The target is the small subunit of bacterial acetolactate synthase.

Target sequence: MNPDEFILAMLVNNEAGVLTRVSGLFARRVFNIDSLSVGVTDDPRISRITITARGDDYVKTQLVRQLEKLHDVKIVEVMPTTSTVMRELVLIKLNIAQKSRAGLMEAVAVFRAKVVDLTNDSVTLEITGERSKCNAFVEYLRPFGIAELCRTGLTAMSRGRKTLKMNAKPAQHT

Starting minibinder: EEITEEELEKAVEKEANEIIDRVIDRFNSRSGLSDEFKREFSAFVRGQKGGLRRRLRRRYRRRRRRR

Backbone model:
């Protein structure tokens, strides 16, 4: 894993323009977002944004501080990979080649992927899991002829009892 | 019912190992992959054996129920 890579999770108001304001901070700080996922929480007025990006510790700290100051942002936390549940969904469309079919269904079984669509000359597969699992599956599939691939990006939450939910904005940092 | 639980578990274990070995062999036979990447892939796939066995066990139990 790239040592500069980090995961942020935040709760924000579920309102127009919030995503633009959040992503704008990344653009102004010369960060590239590697992935971004957004979804409403169990409270329909609140959304959770999960971002993976790269930056050193100083820039990461400044970004968190600036995000915390946005009116729409309720809470921001860096998700340390050692204490975080992370998942991604990937859809992969393959061209079906006769010589390549032998290993496809065995890999589907091993990786616990699903066939979600099948035609005379294509198959669409779904896989969910940690990035390493999904990446290994994609790499295995390359010789079969990947016609199209899309992925959600990671969603993430802390292991154990810790949550972002119902917290006031971080009041004070030491 | 044609097979016992002992026979079912032996069949599941054998088939899981065979599938895992074939998936690993197909990946490792590719040119242009580093030895490190091949080892990482192999370790990951072998780590999936528990889930694979559960899926196979369900299949064997469906066949036994159908007879």
């Amino acid at each position: 894993m790239n040592p500069d890579e980090f995961i942020l999770a935040m709760l924000v108001n579920n309102e127009a323009g919030v995503l633009t304001r959040v992503s704008g901070l990344f653009a102004r700080r010369v960060f590239n977002i590697d992935s971004l996922s957004v979804g409403v929480t169990d409270d329909p007025r609140i959304s959770r944004i999960t971002i993976t990006a790269r930056g050193d510790d100083y820039v990461k700290t400044q970004l968190v501080r600036q995000l915390e100051k946005l009116h729409d942002v309720k809470i921001v936390e860096v998700m340390p990979t050692t204490s975080t549940v992370m998942r991604e969904l990937v859809l992969i469309k393959l061209n079906i080649a006769q010589k390549s079919r032998a290993g496809l269904m065995e890999a589907v079984a091993v990786f616990r992927a699903k066939v979600v669509d099948l035609t005379n000359d294509s198959v669409t597969l779904e896989i969910t899991g940690e990035r390493s699992k999904c990446n290994a599956f994609v790499e295995y599939l390359r010789p079969f002829g990947i016609a199209e691939l899309c992925r959600t990006g990671l969603t993430a939450m802390s292991r154990g009892r810790k949550t972002l939910k119902m917290n006031a904005k971080p009041a004070q940092h030491t | 019912e044609e097979i016992t639980e002992e026979e079912l578990e032996k069949a599941v274990e054998k088939e899981a190992n065979e599938i895992i070995d074939r998936v690993i062999d197909r990946f490792n036979s590719r040119s242009g992959l580093s030895d490190e990447f091949k080892r990482e892939f192999s370790a990951f796939v072998r780590g999936q054996k528990g889930g694979l066995r559960r899926r196979l066990r369900r299949r064997y139990r469906r066949r036994r129920r159908r007879r």

Every structure and outcome here is a computed view of the interface, not a laboratory measurement.

## Mutant 1: L52R and R55M

Leu52 and Arg55, on the binder's second helix, both rest against target Ala109. With L52R and R55M, this binder is predicted to grip the target far worse. It can no longer be placed reliably, so there are no new contacts to read. A charge may suit Leu52's nonpolar contact poorly, but the pair cannot tell us which mutation is responsible. The starting design remains the running best.

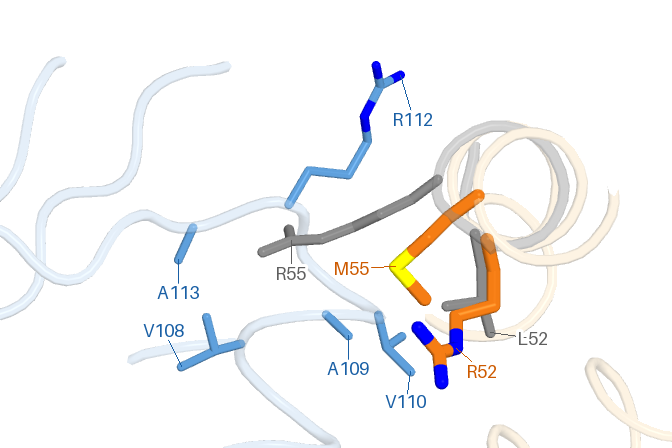
L52R and R55M, with old side chains gray, new ones orange and target residues, including Ala109, Val110 and Arg112, blue. In every panel, a dashed line is a polar contact in that particular model; some don't hold up in repeat predictions, and the text doesn't count them.

## Mutant 2: F44W

Binder Phe44, also on helix 2, lies against target Phe111 and Lys133. Carrying F44W, the binder is expected to attach less firmly. Tryptophan keeps the same partners, while binder Arg55 trades its packing against target Ala109 for a backbone hydrogen bond and approaches the like-charged target Arg112. The larger ring may nudge the helix into a less favorable position. Phe44 stays.

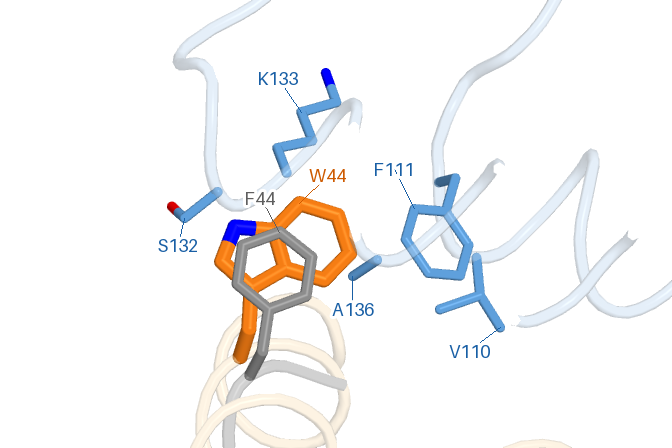
F44W beside target Phe111, Ser132, Lys133 and Ala136.

## Mutant 3: G51L

Gly51 on binder helix 2 only grazes target Arg112. Once G51L is introduced, the design becomes a weaker binder in the prediction. Leucine does settle against Arg112, so the contacts don't explain the loss. The mutation is dropped.

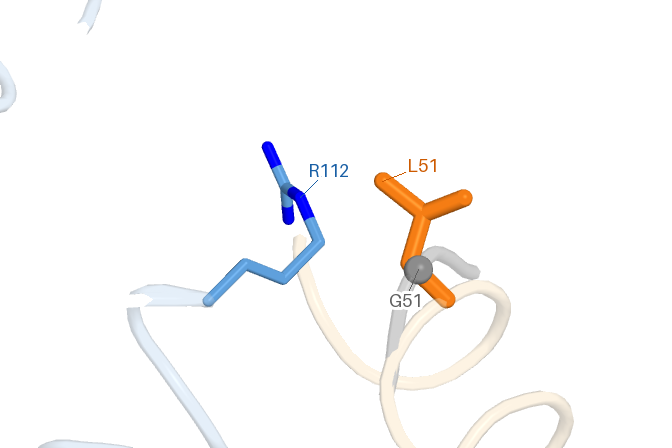
G51L beside target Arg112.

## Mutant 4: L52K

This time binder Leu52, which contacts target Ala109, changes alone. With L52K, the modelled grip is far worse, and no dependable binding arrangement emerges. Both this mutant and the one containing L52R put a positive charge here, suggesting that the spot needs a hydrophobic side chain. Leu52 is retained.

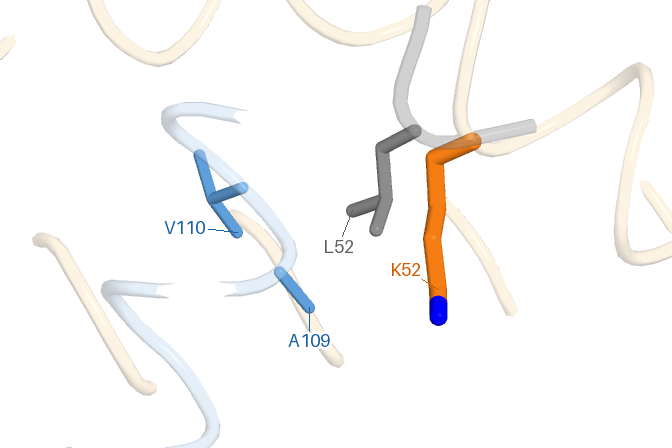
L52K near target Ala109 and Val110.

## Mutant 5: F41L

Phe41 on binder helix 2 nestles among target Phe111, Ala136 and Tyr140. Carrying F41L, the binder is predicted to attach much less firmly, and its position becomes uncertain. Leucine is still hydrophobic, so this patch probably also needs the size or flat face of the ring. The running best is unchanged.

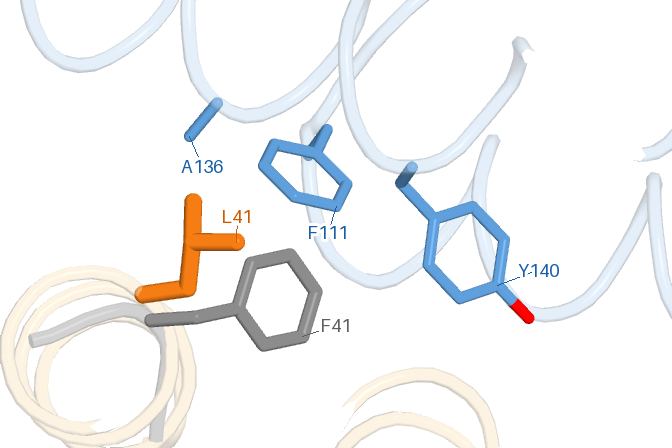
F41L among target Phe111, Ala136 and Tyr140.

## Mutant 6: Q48E

Gln48 on binder helix 2 touches target Val110 and hydrogen-bonds to target Arg112. Once Q48E is introduced, computed binding is about the same. Glutamate keeps the Val110 contact and forms a salt bridge with Arg112. Binder Arg55 gains a hydrogen bond to the backbone of target Ala109 but also moves against Arg112. That repulsion, or the cost of stripping water from glutamate, may cancel the gain. Gln48 stays.

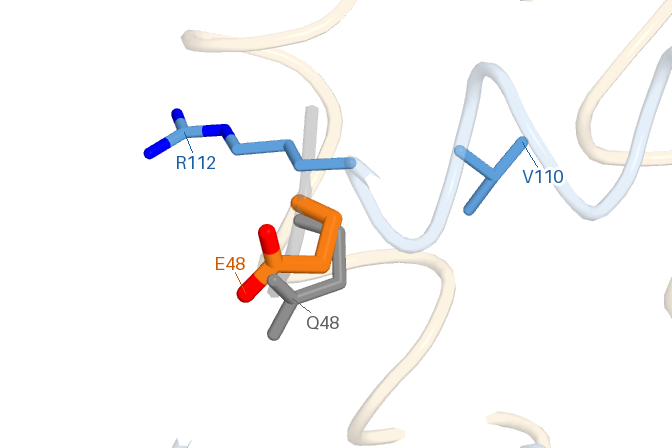
Q48E beside target Val110 and Arg112.

## Mutant 7: R26D and F27L

On binder helix 1, Arg26 leans on and hydrogen-bonds to target Tyr140, while Phe27 contacts target Glu139 and Tyr140. With R26D and F27L, this binder is predicted to grip about as well as before.

Asp26 preserves both interactions with Tyr140, and Leu27 reaches only Tyr140. Binder Arg30 gains packing and a backbone hydrogen bond with that tyrosine, while binder Val23 loses target Glu106. Gains and losses may balance, though neither mutation is tested alone. Neither is carried forward.

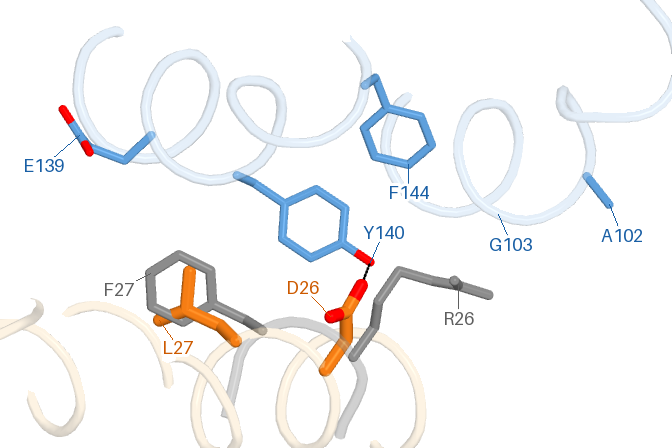
R26D and F27L near target Glu139, Tyr140 and Phe144.

## Mutant 8: I19L and F41E

Ile19 on binder helix 1 touches target Glu106, and binder Phe41 sits among target Phe111, Ala136 and Tyr140. Carrying I19L and F41E, the binder is expected to attach far less firmly. No trustworthy complex results. Given F41L, a charge in that nonpolar patch is the likelier cause, although I19L may contribute. Both are discarded.

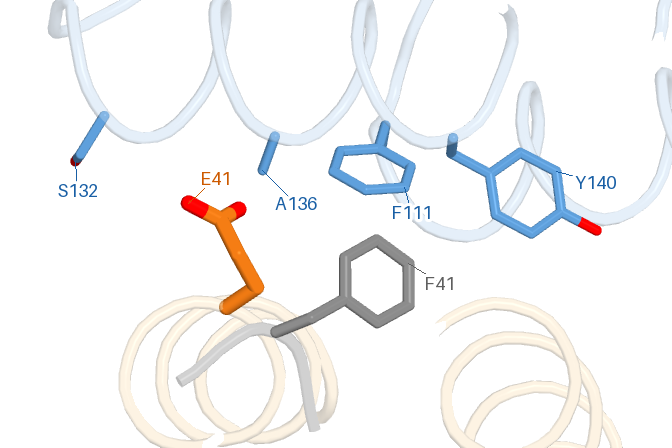
F41E among target Phe111, Ser132, Ala136 and Tyr140.

## Mutant 9: R30Y

Arg30, in the loop between the binder's helices, touches target Pro143 and hydrogen-bonds to the backbone of target Glu139. Once R30Y is introduced, the design is predicted to become a tighter binder.

Tyrosine keeps Pro143, adds packing against target Tyr140 and moves the hydrogen bond to that residue's backbone. Binder Arg26 also reaches target Phe144. The ring probably covers this proline and aromatic surface better than a flexible, charged chain does. This mutant becomes the running best.

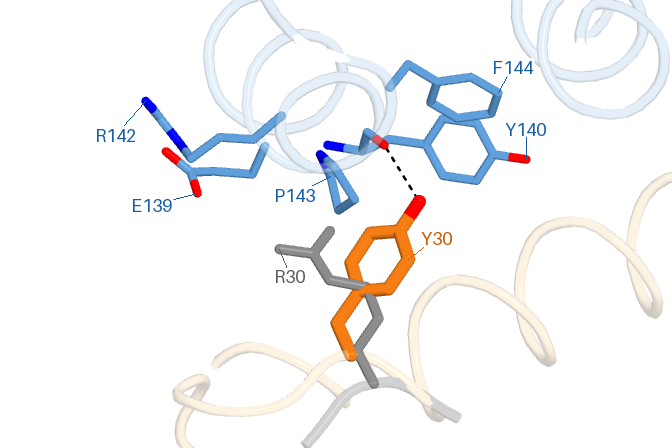
R30Y beside target Glu139, Tyr140, Pro143 and Phe144.

## Mutant 10: F27E

Binder Phe27 lies against target Glu139 and Tyr140. With F27E, the computed grip is far worse than that of the running best, and the binder finds no well-defined position. Glutamate probably sacrifices nonpolar packing while repelling Glu139, which fits the tolerance of uncharged leucine in mutant 7. F27E is dropped.

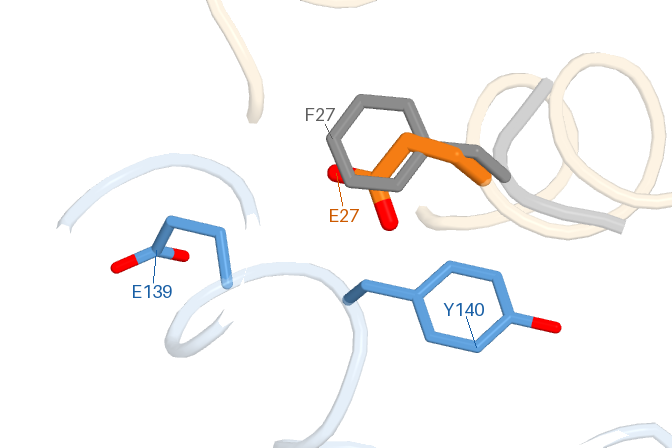
F27E beside target Glu139 and Tyr140.

## Mutant 11: I19N

Binder Ile19 rests against target Glu106. Carrying I19N, the binder is predicted to attach more firmly.

Asparagine still touches Glu106, and the contact changes occur elsewhere. Binder Val23 gains target Ala107, binder Arg55 meets target Arg112, and binder Val45 loses target Val110. Binder Arg26 shifts its hydrogen bond from target Tyr140 to the backbone of target Ala102. A small polar residue may suit the charged neighbor and let the helix reseat. I19N joins R30Y in the running best.

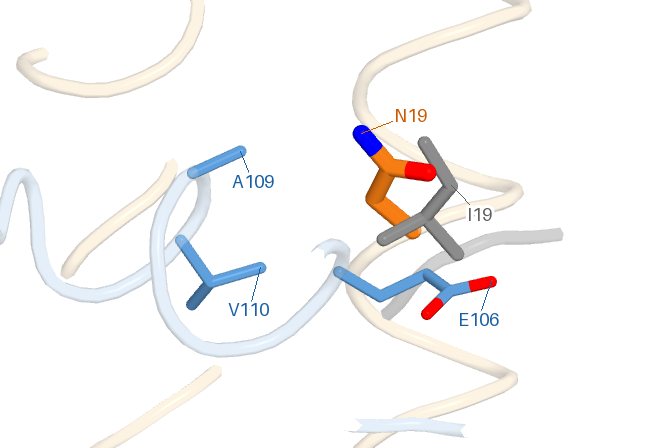
I19N near target Glu106, Ala109 and Val110.

## Mutant 12: V23L

Val23 on binder helix 1 now fits among target Glu106, Ala107, Val110 and Tyr140. Once V23L is introduced, the design becomes a much weaker binder in the prediction.

Leucine keeps those neighbors, but binder Arg22 and Leu52 lose packing against target Glu106 and Val110, respectively. Binder Gln48 loses a hydrogen bond to target Arg112, and binder Arg55 brings its like charge close to that arginine. The extra bulk probably disturbs the seating of both helices. Val23 stays.

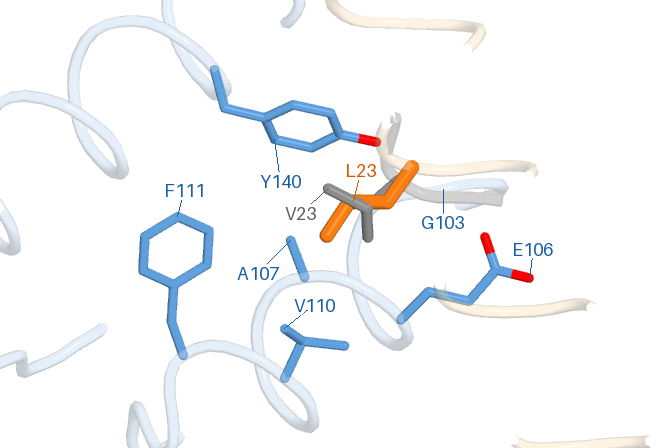
V23L among target Glu106, Ala107, Val110 and Tyr140.

## Mutant 13: V23L and F44Y

Binder Val23 starts with the same neighbors, and binder Phe44 now contacts target Phe111, Ser132, Lys133 and Ala136. With V23L and F44Y, this binder is expected to grip far worse. Leu23 keeps its partners, but Tyr44 loses Ser132 and Ala136, and binder Leu52 again loses target Val110. V23L alone could account for the drop, so tyrosine's own effect is unclear. Neither is kept.

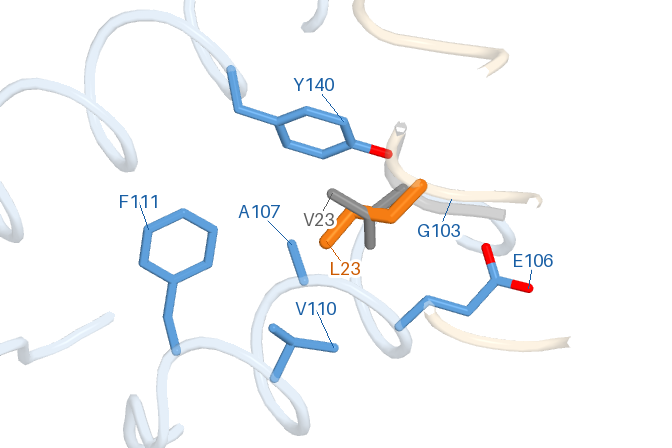
V23L in the double mutant, near target Glu106, Ala107, Val110 and Tyr140.

## Mutant 14: Y30R and R55Q

Binder Tyr30 covers target Tyr140 and Pro143, while binder Arg55 touches target Arg112 and hydrogen-bonds to the backbone of target Ala113. Carrying Y30R and R55Q, the binder is predicted to attach less firmly. Arg30 returns to its original contacts, giving up Tyr140, and Gln55 only brushes target Ala109 and Arg112. Undoing R30Y probably hurts, and the shorter glutamine may too. The running best stands.

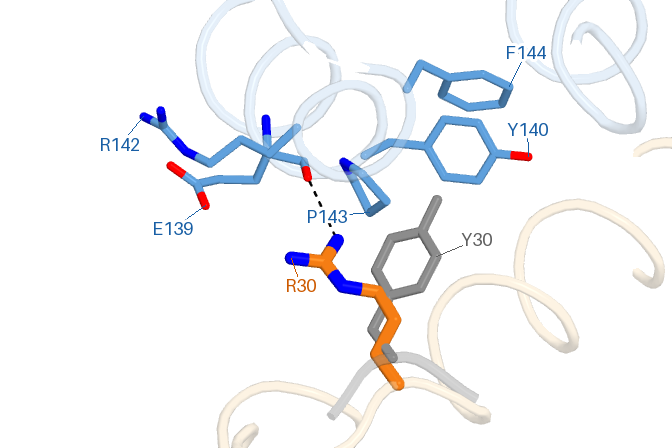
Y30R beside target Glu139, Tyr140 and Pro143.

## Mutant 15: F27Y and F44L

Binder Phe27 contacts target Glu139 and Tyr140, and binder Phe44 meets target Phe111, Ser132, Lys133 and Ala136. Once F27Y and F44L are introduced, modelled binding becomes tighter.

Both replacements keep the same partners. Binder Gln48 gains target Lys133, while binder Phe37 loses target Glu139. A smaller residue at position 44 may let helix 2 settle better, consistent with F44W, but neither mutation can take the credit alone. Both are kept.

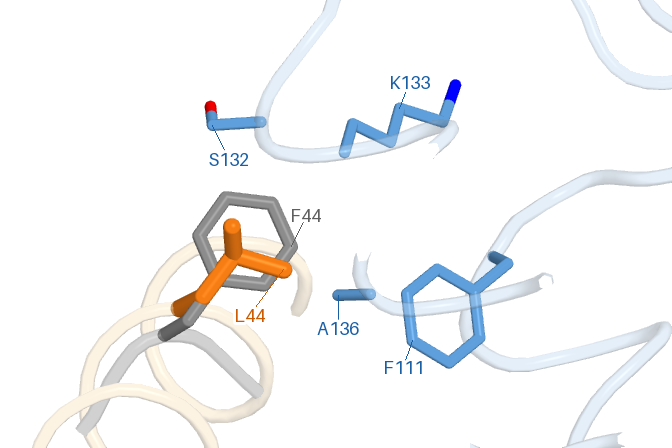
F44L among target Phe111, Ser132, Lys133 and Ala136.

## What this target wants

The best design overall carries I19N, F27Y, R30Y and F44L. It is predicted to bind far better than the starting design, with a confidently modelled interface.

Final sequence: EEITEEELEKAVEKEANENIDRVIDRYNSYSGLSDEFKREFSALVRGQKGGLRRRLRRRYRRRRRRR

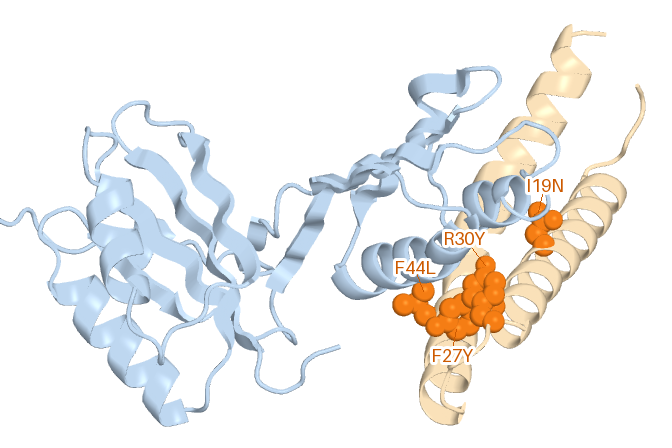
The final complex, with the target pale blue, the binder pale orange and side chains that differ from the start as orange spheres.

The predictions favor a closely fitted, largely nonpolar core over target Val110, Phe111 and Tyr140. On the binder, that means aromatic Phe41, compact Val23 and hydrophobic Leu52, with Tyr30 extending the cover to target Pro143. Tyr27 and Leu44 are favored as a pair. Around this core, polar Asn19 suits target Glu106, which also forms a salt bridge with binder Arg22, while binder Arg26, Gln48 and Arg55 supply hydrogen bonds.

The same predictions argue against positive charge at binder position 52, negative charge at 27, loss of the ring at 41, and extra bulk at 23, 44 or 51. An added contact need not help: neither the salt bridge from Glu48 nor the packing from Leu51 improves predicted binding.